Client: How does a small protein grip a surface where greasy side chains lie among acidic groups, which are costly to strip of water? That is the problem with this site on the DUF1311 domain-containing protein from Luteibacter anthropi.

The target is: MWCKSISAVLLFTTILNSSVALAKQSSADRPAEIGLRLSYQECINASGGVNPAMRDCMSVEFAFQDERLNAVYKKLMGTLVAEEKQLLRNEERSWIRHKDAACSAGDEPGQTDEVTAYDCVVIETARRAQELEHRIGK

The starting minibinder, of 63 residues, is: MPSKIFDPSLSKEEQLELLIKRFERQMAHFEEYADYYSPVPAPIILRMAYEDLLTDAAKILKQ

Consultant: In general, it covers the nonpolar patches and gives buried polar groups new partners. All structures and outcomes here are computational predictions, not experimental measurements.

Client: How does the binder mutation Ile44→Pro affect the thermodynamic favourability of binding?

Consultant: It is predicted to drop sharply. Ile44, in helix 2, rests on the target's Gly49 and Met54, whereas the proline design finds no reliable pose. Proline lacks a backbone NH and may distort the helix.

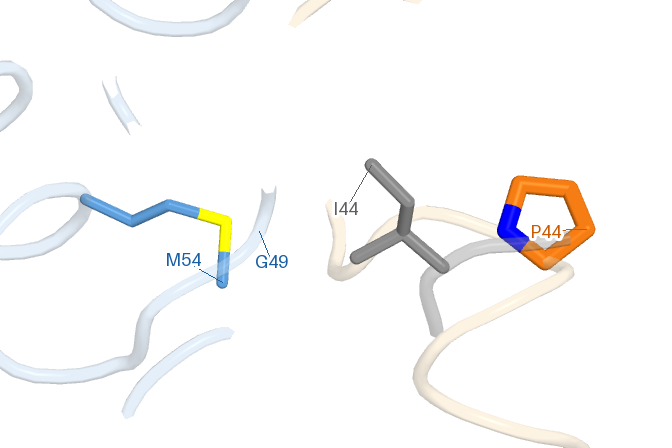
Ile44→Pro overlaid on the earlier pose near target Gly49 and Met54, with the old side chain gray, the new orange and target residues blue. These views use one predicted model apiece and draw its polar contacts as dashes; the description keeps to bonds found in a majority of the models.

Client: Does Lys4→Tyr with Asp52→Tyr favour or disfavour binding?

Consultant: The pair is predicted to disfavour it strongly, leaving no convincing pose. Lys4, in a loop, touches the target's Glu108, while Asp52, in helix 2, hydrogen-bonds to its Thr112. Tyrosine may be too bulky for either spot.

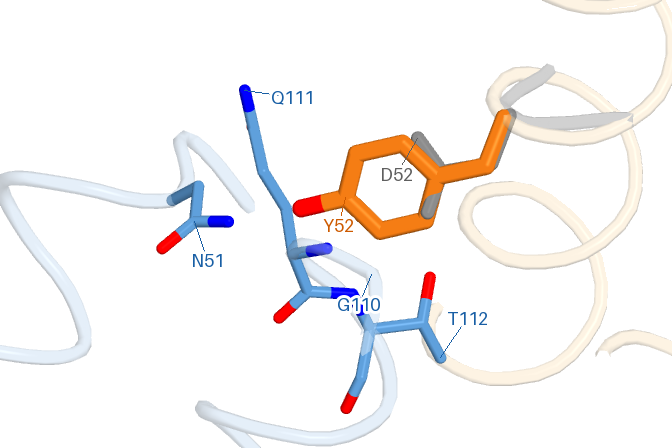
Asp52→Tyr overlaid on the earlier pose near target Gln111 and Thr112.

Client: Would a design with Pro41→Ala and Ile45→Glu beat the baseline?

Consultant: Probably not; it is predicted to fall short. These helix 2 residues originally graze the target's Ile44 and cover its Thr116, respectively. The binder now docks differently, with Ala41 against target Phe62 and Asp66. Glu45 touches target Ile96 and pairs with Lys99, but nearby Asp100 may repel it.

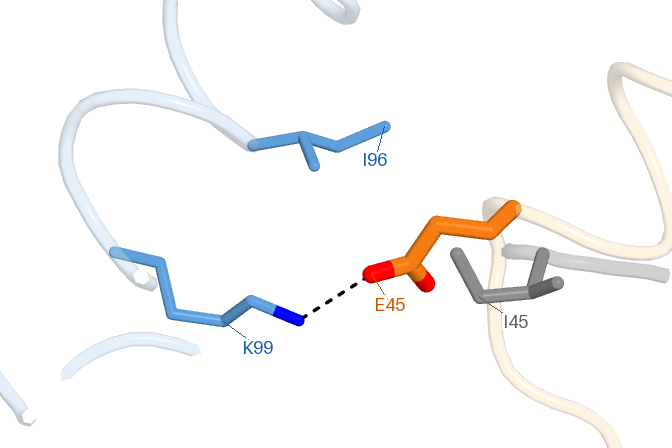
Ile45→Glu near target Ile96 and Lys99, with the old binder overlaid on the new pose.

Client: Could you check whether Pro39→Ile gives the target a stronger partner?

Consultant: No, a much weaker one is predicted. Pro39, in the loop between the helices, nestles against the target's Tyr40 and Gln41. With isoleucine the placement is uncertain, perhaps because proline's ring shapes the turn.

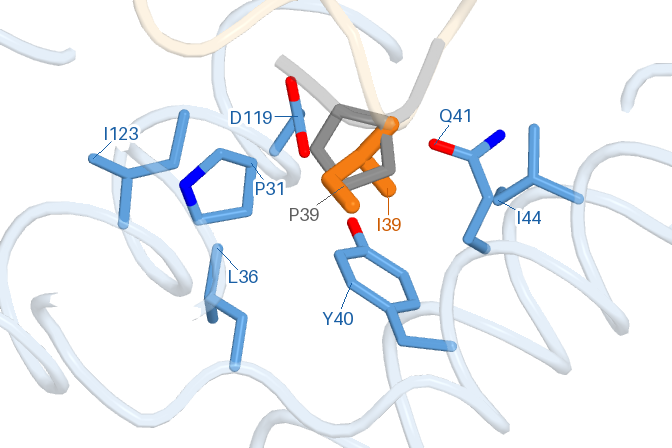
Pro39→Ile near target Tyr40 and Gln41.

Client: Would Ser38→Ala compromise the binder's hold?

Consultant: Yes, severely, according to the prediction. This loop serine hydrogen-bonds to the target's Asp119, and the alanine design has no dependable pose. Losing the hydroxyl may leave that carboxylate short of a partner.

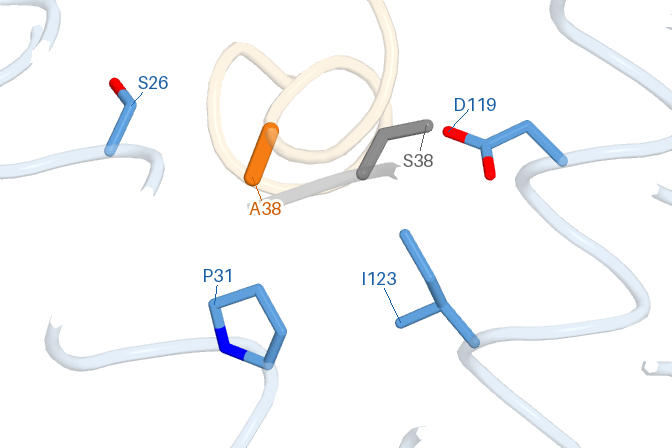
Ser38→Ala near target Asp119 and Ile123.

Client: What does Pro41→Gln do to the favourability of binding?

Consultant: It is predicted to rise greatly, so this becomes the baseline. Where proline only brushed the target's Ile44, glutamine lies against it and hydrogen-bonds to Asp119. The pose shifts: binder His29 and Tyr33 gain target Cys120, and Tyr33 also gains Ile123, while binder Ser38 loses its Asp119 bond and Pro39 its packing. Glutamine's length and amide seem to suit this mixed surface.

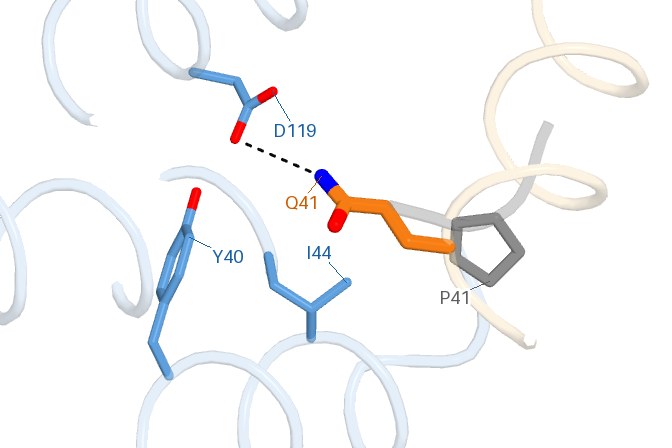
Pro41→Gln near target Tyr40, Ile44 and Asp119.

Client: Is Tyr36→Val favourable or unfavourable?

Consultant: It is computed to be very unfavourable. Tyr36, in helix 1, spans the target's Arg30, Ile34, Ile123 and Arg127. Valine yields no settled pose and is probably too short to bridge them.

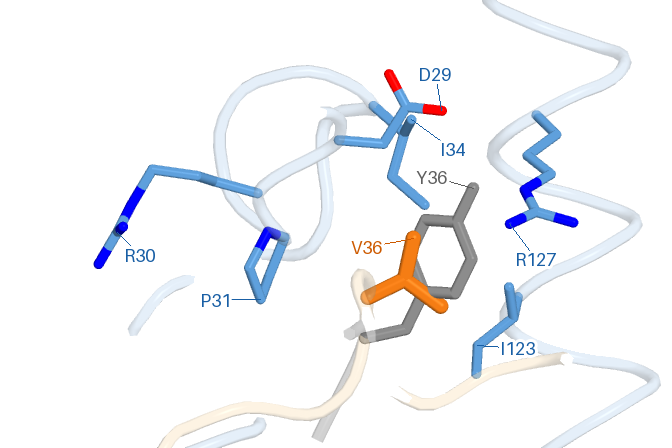
Tyr36→Val near target Arg30, Ile34, Ile123 and Arg127.

Client: If built, would Arg25→Ile with Val40→Ser outdo the baseline?

Consultant: Probably not; it is expected to fall far short, without a credible pose. Arg25, in helix 1, forms a salt bridge with the target's Asp113 and bonds to the backbone of Ala105 and Asp107, which isoleucine's side chain cannot do. Val40, in helix 2, leans on target Asn45, so either change could matter.

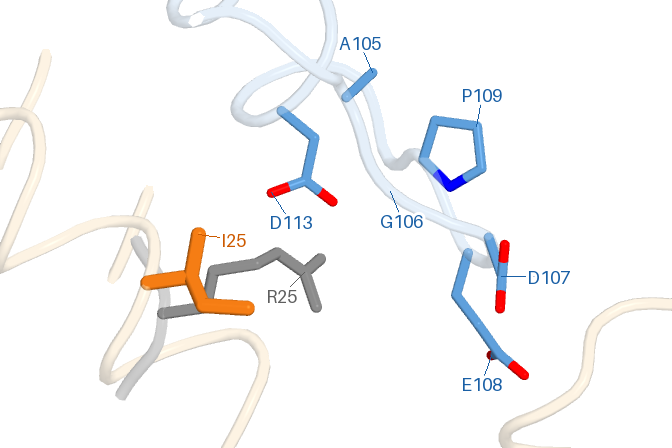
Arg25→Ile near target Ala105, Asp107 and Asp113.

Client: Does Tyr37→Leu make a stronger partner?

Consultant: No, the prediction is a weaker one. The loop tyrosine sits against the target's Ile123, while leucine only skims it, Pro31 and Asp119. The ring's reach apparently helps.

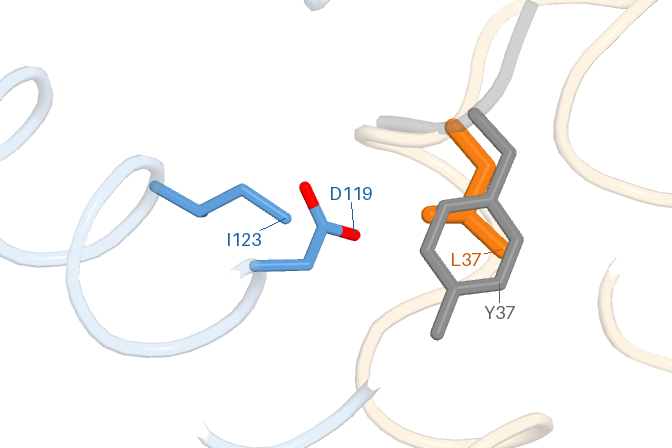
Tyr37→Leu near target Asp119 and Ile123.

Client: Would Ser38→His with Ala49→Gln loosen the hold?

Consultant: Yes, the modelled hold suffers badly, and no clear pose emerges. Ser38 now lies against the target's Gln41, and the backbone of Ala49, in helix 2, bonds to target Thr112. Either larger side chain might crowd these close approaches.

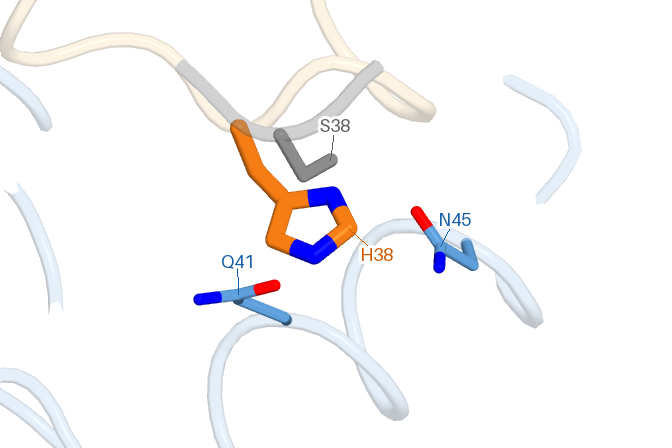
Ser38→His overlaid on the earlier pose near target Gln41 and Asn45.

Client: How do Gln15→Arg and Ile44→Phe together affect favourability?

Consultant: It is predicted to go up, and both mutations enter the baseline. Position 15, in helix 1, has no lasting target contact before or after. Phe44 keeps the target's Gly49 and Met54 and adds its Ile44 and Gly48, while binder Met48 picks up target Asn51. A flat ring plausibly fits over glycines, but neither mutation can be credited alone.

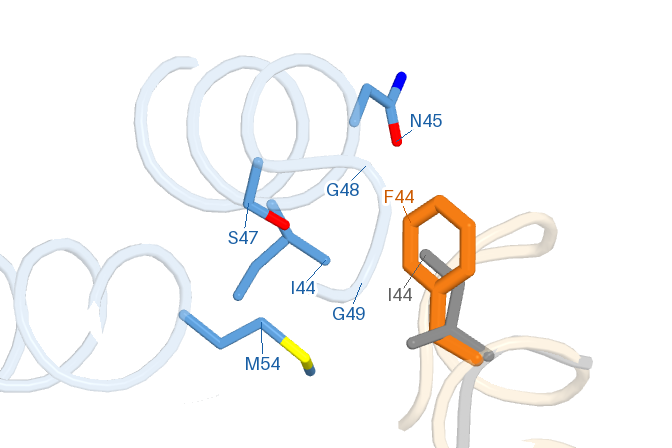
Ile44→Phe near target Ile44, Gly48, Gly49 and Met54.

Client: Does Tyr36→Met with Val40→Leu help or hinder binding?

Consultant: It is predicted to hinder it greatly, with no trustworthy pose. Methionine lacks the ring and hydroxyl with which Tyr36 packs against and hydrogen-bonds to the target's Arg30 and Arg127. Leucine may also fit worse than valine beside target Asn45.

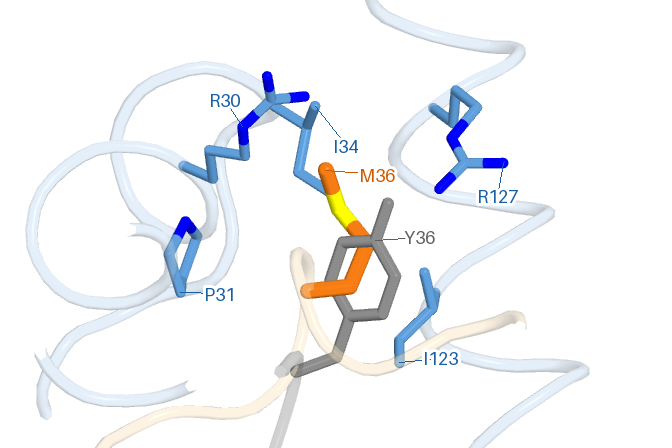
Tyr36→Met near target Arg30, Ile123 and Arg127.

Client: Would Arg25→His with Tyr33→Phe beat the baseline?

Consultant: Probably not; it is expected to trail far behind. Arg25 lay against the target's Gly106, which histidine scarcely reaches. Phe33, also in helix 1, still covers target Cys120, Ile123 and Glu124, but loses tyrosine's hydrogen bond to Glu124. Binder Ala49 also loses its bond to target Thr112, so the cause may be shared.

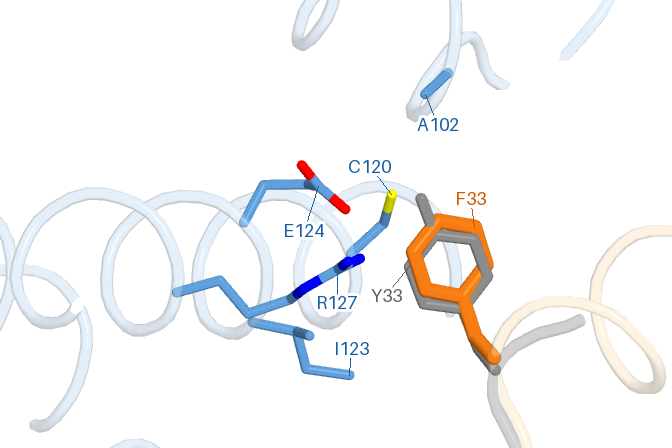
Tyr33→Phe near target Cys120, Ile123 and Glu124.

Client: Could you check whether Val40→His with Ile45→His makes a stronger partner?

Consultant: No, a far weaker one is expected, with its placement unresolved. The original residues meet the target's Asn45 and Thr116, respectively. Polar rings may fit poorly where branched hydrocarbons sat.

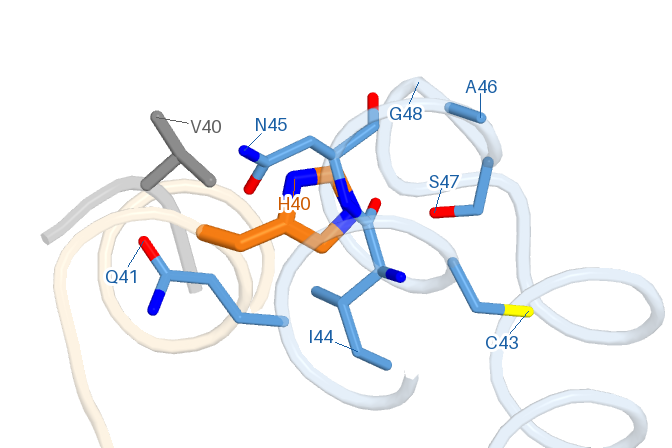
Val40→His overlaid on the earlier pose near target Ile44 and Asn45.

Client: Would Phe44→Leu compromise the hold?

Consultant: Unlikely; the predicted hold stays about the same, and the baseline keeps phenylalanine. Of the ring's target contacts, leucine retains only Gly49, and binder Met48 loses target Asn51. The contacts don't explain the tie, which suggests the ring is not essential.

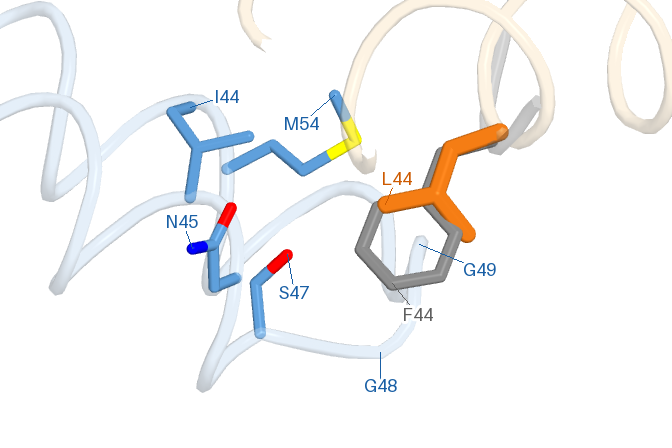
Phe44→Leu near target Gly48, Gly49 and Met54.

Client: How does Ala49→Glu affect favourability?

Consultant: The computed favourability falls steeply. Alanine's backbone bonds to the target's Thr112, while glutamate gives no stable placement. It may be too large here, and target Asp113 could repel it.

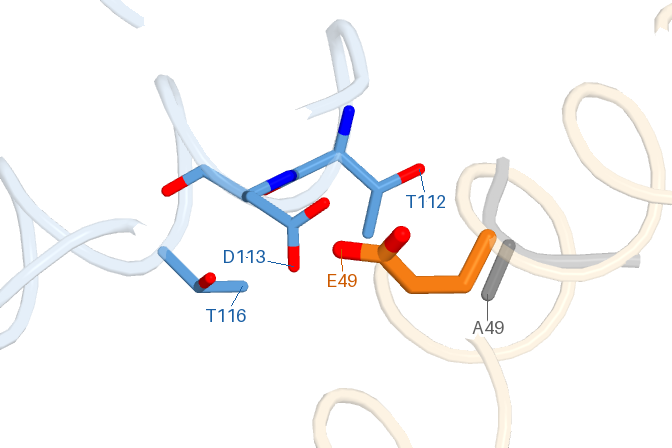
Ala49→Glu overlaid on the earlier pose near target Thr112, Asp113 and Thr116.

Client: Does Asp35→Ile with Asp52→Phe favour or disfavour binding?

Consultant: It is predicted to disfavour it heavily, leaving the pose undefined. Asp35, in helix 1, lies against the target's positively charged Arg30, and Asp52 hydrogen-bonds to its Gln111 and Thr112. Hydrocarbons cannot supply that charge or those bonds, though the two effects can't be separated.

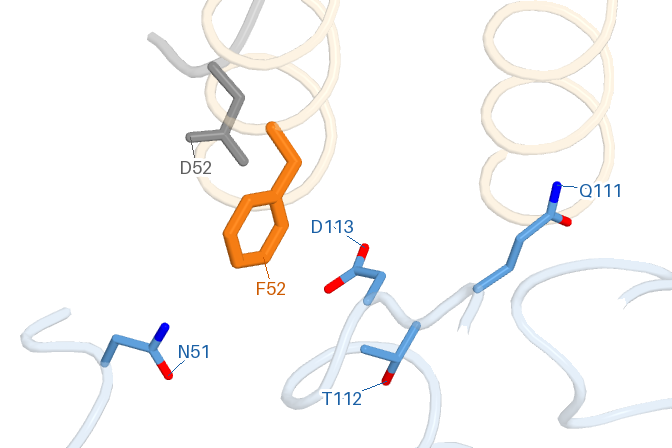
Asp52→Phe near target Asn51, Gln111 and Thr112.

Client: Would Gln26→Asn beat the baseline?

Consultant: Most likely, yes; binding is predicted to improve, and the mutation is kept. The shorter helix 1 amide no longer packs against the target's Asp113, but still hydrogen-bonds to it and touches Thr112. Binder Arg22 gains target Gly110 and Asp113, and His29 gains target Thr116, perhaps because the helix settles closer.

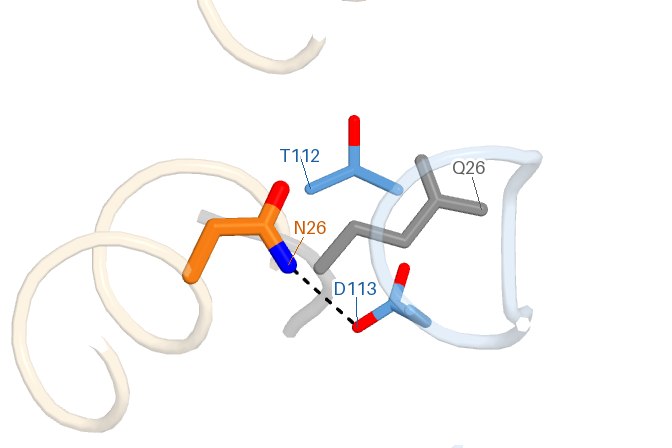
Gln26→Asn near target Thr112 and Asp113.

Client: Which design is best overall?

Consultant: The one carrying Gln15→Arg, Gln26→Asn, Pro41→Gln and Ile44→Phe. It has a confidently modelled interface and is predicted to bind far better than the start.

Its sequence is: MPSKIFDPSLSKEERLELLIKRFERNMAHFEEYADYYSPVQAPFILRMAYEDLLTDAAKILKQ

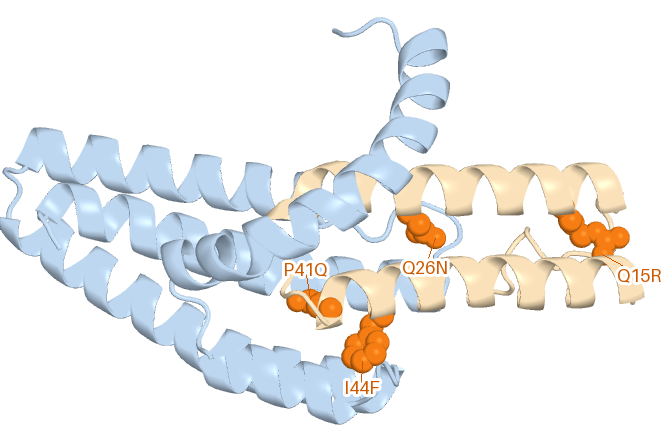
The final complex, with the target pale blue, the binder pale orange and side chains that differ from the start as orange spheres.

Client: So what does this target want from a binder?

Consultant: The predictions favour hydrogen-bond partners for its acidic residues, above all binder Gln41 for target Asp119, along with Asn26 for Asp113. Arg25 at target Asp113, Tyr33 at Glu124 and Asp52 at Gln111 and Thr112 look worth keeping, though each was only changed alongside another residue.

They also favour tyrosines at binder positions 36 and 37 around target Ile123, a hydrophobic residue such as phenylalanine or leucine at 44 over target Gly49, and small residues at 38 and 49, namely serine and alanine. Binder Met48, never varied, covers target Thr112 and Val115.

They argue against proline at binder position 44, smaller aliphatic replacements for those two tyrosines, and glutamate at 49. More tentatively, they discourage aromatics at 52 and histidines at 40 and 45. In the starting pose, replacing the loop's Ser38 with alanine or Pro39 with isoleucine is also predicted to be costly.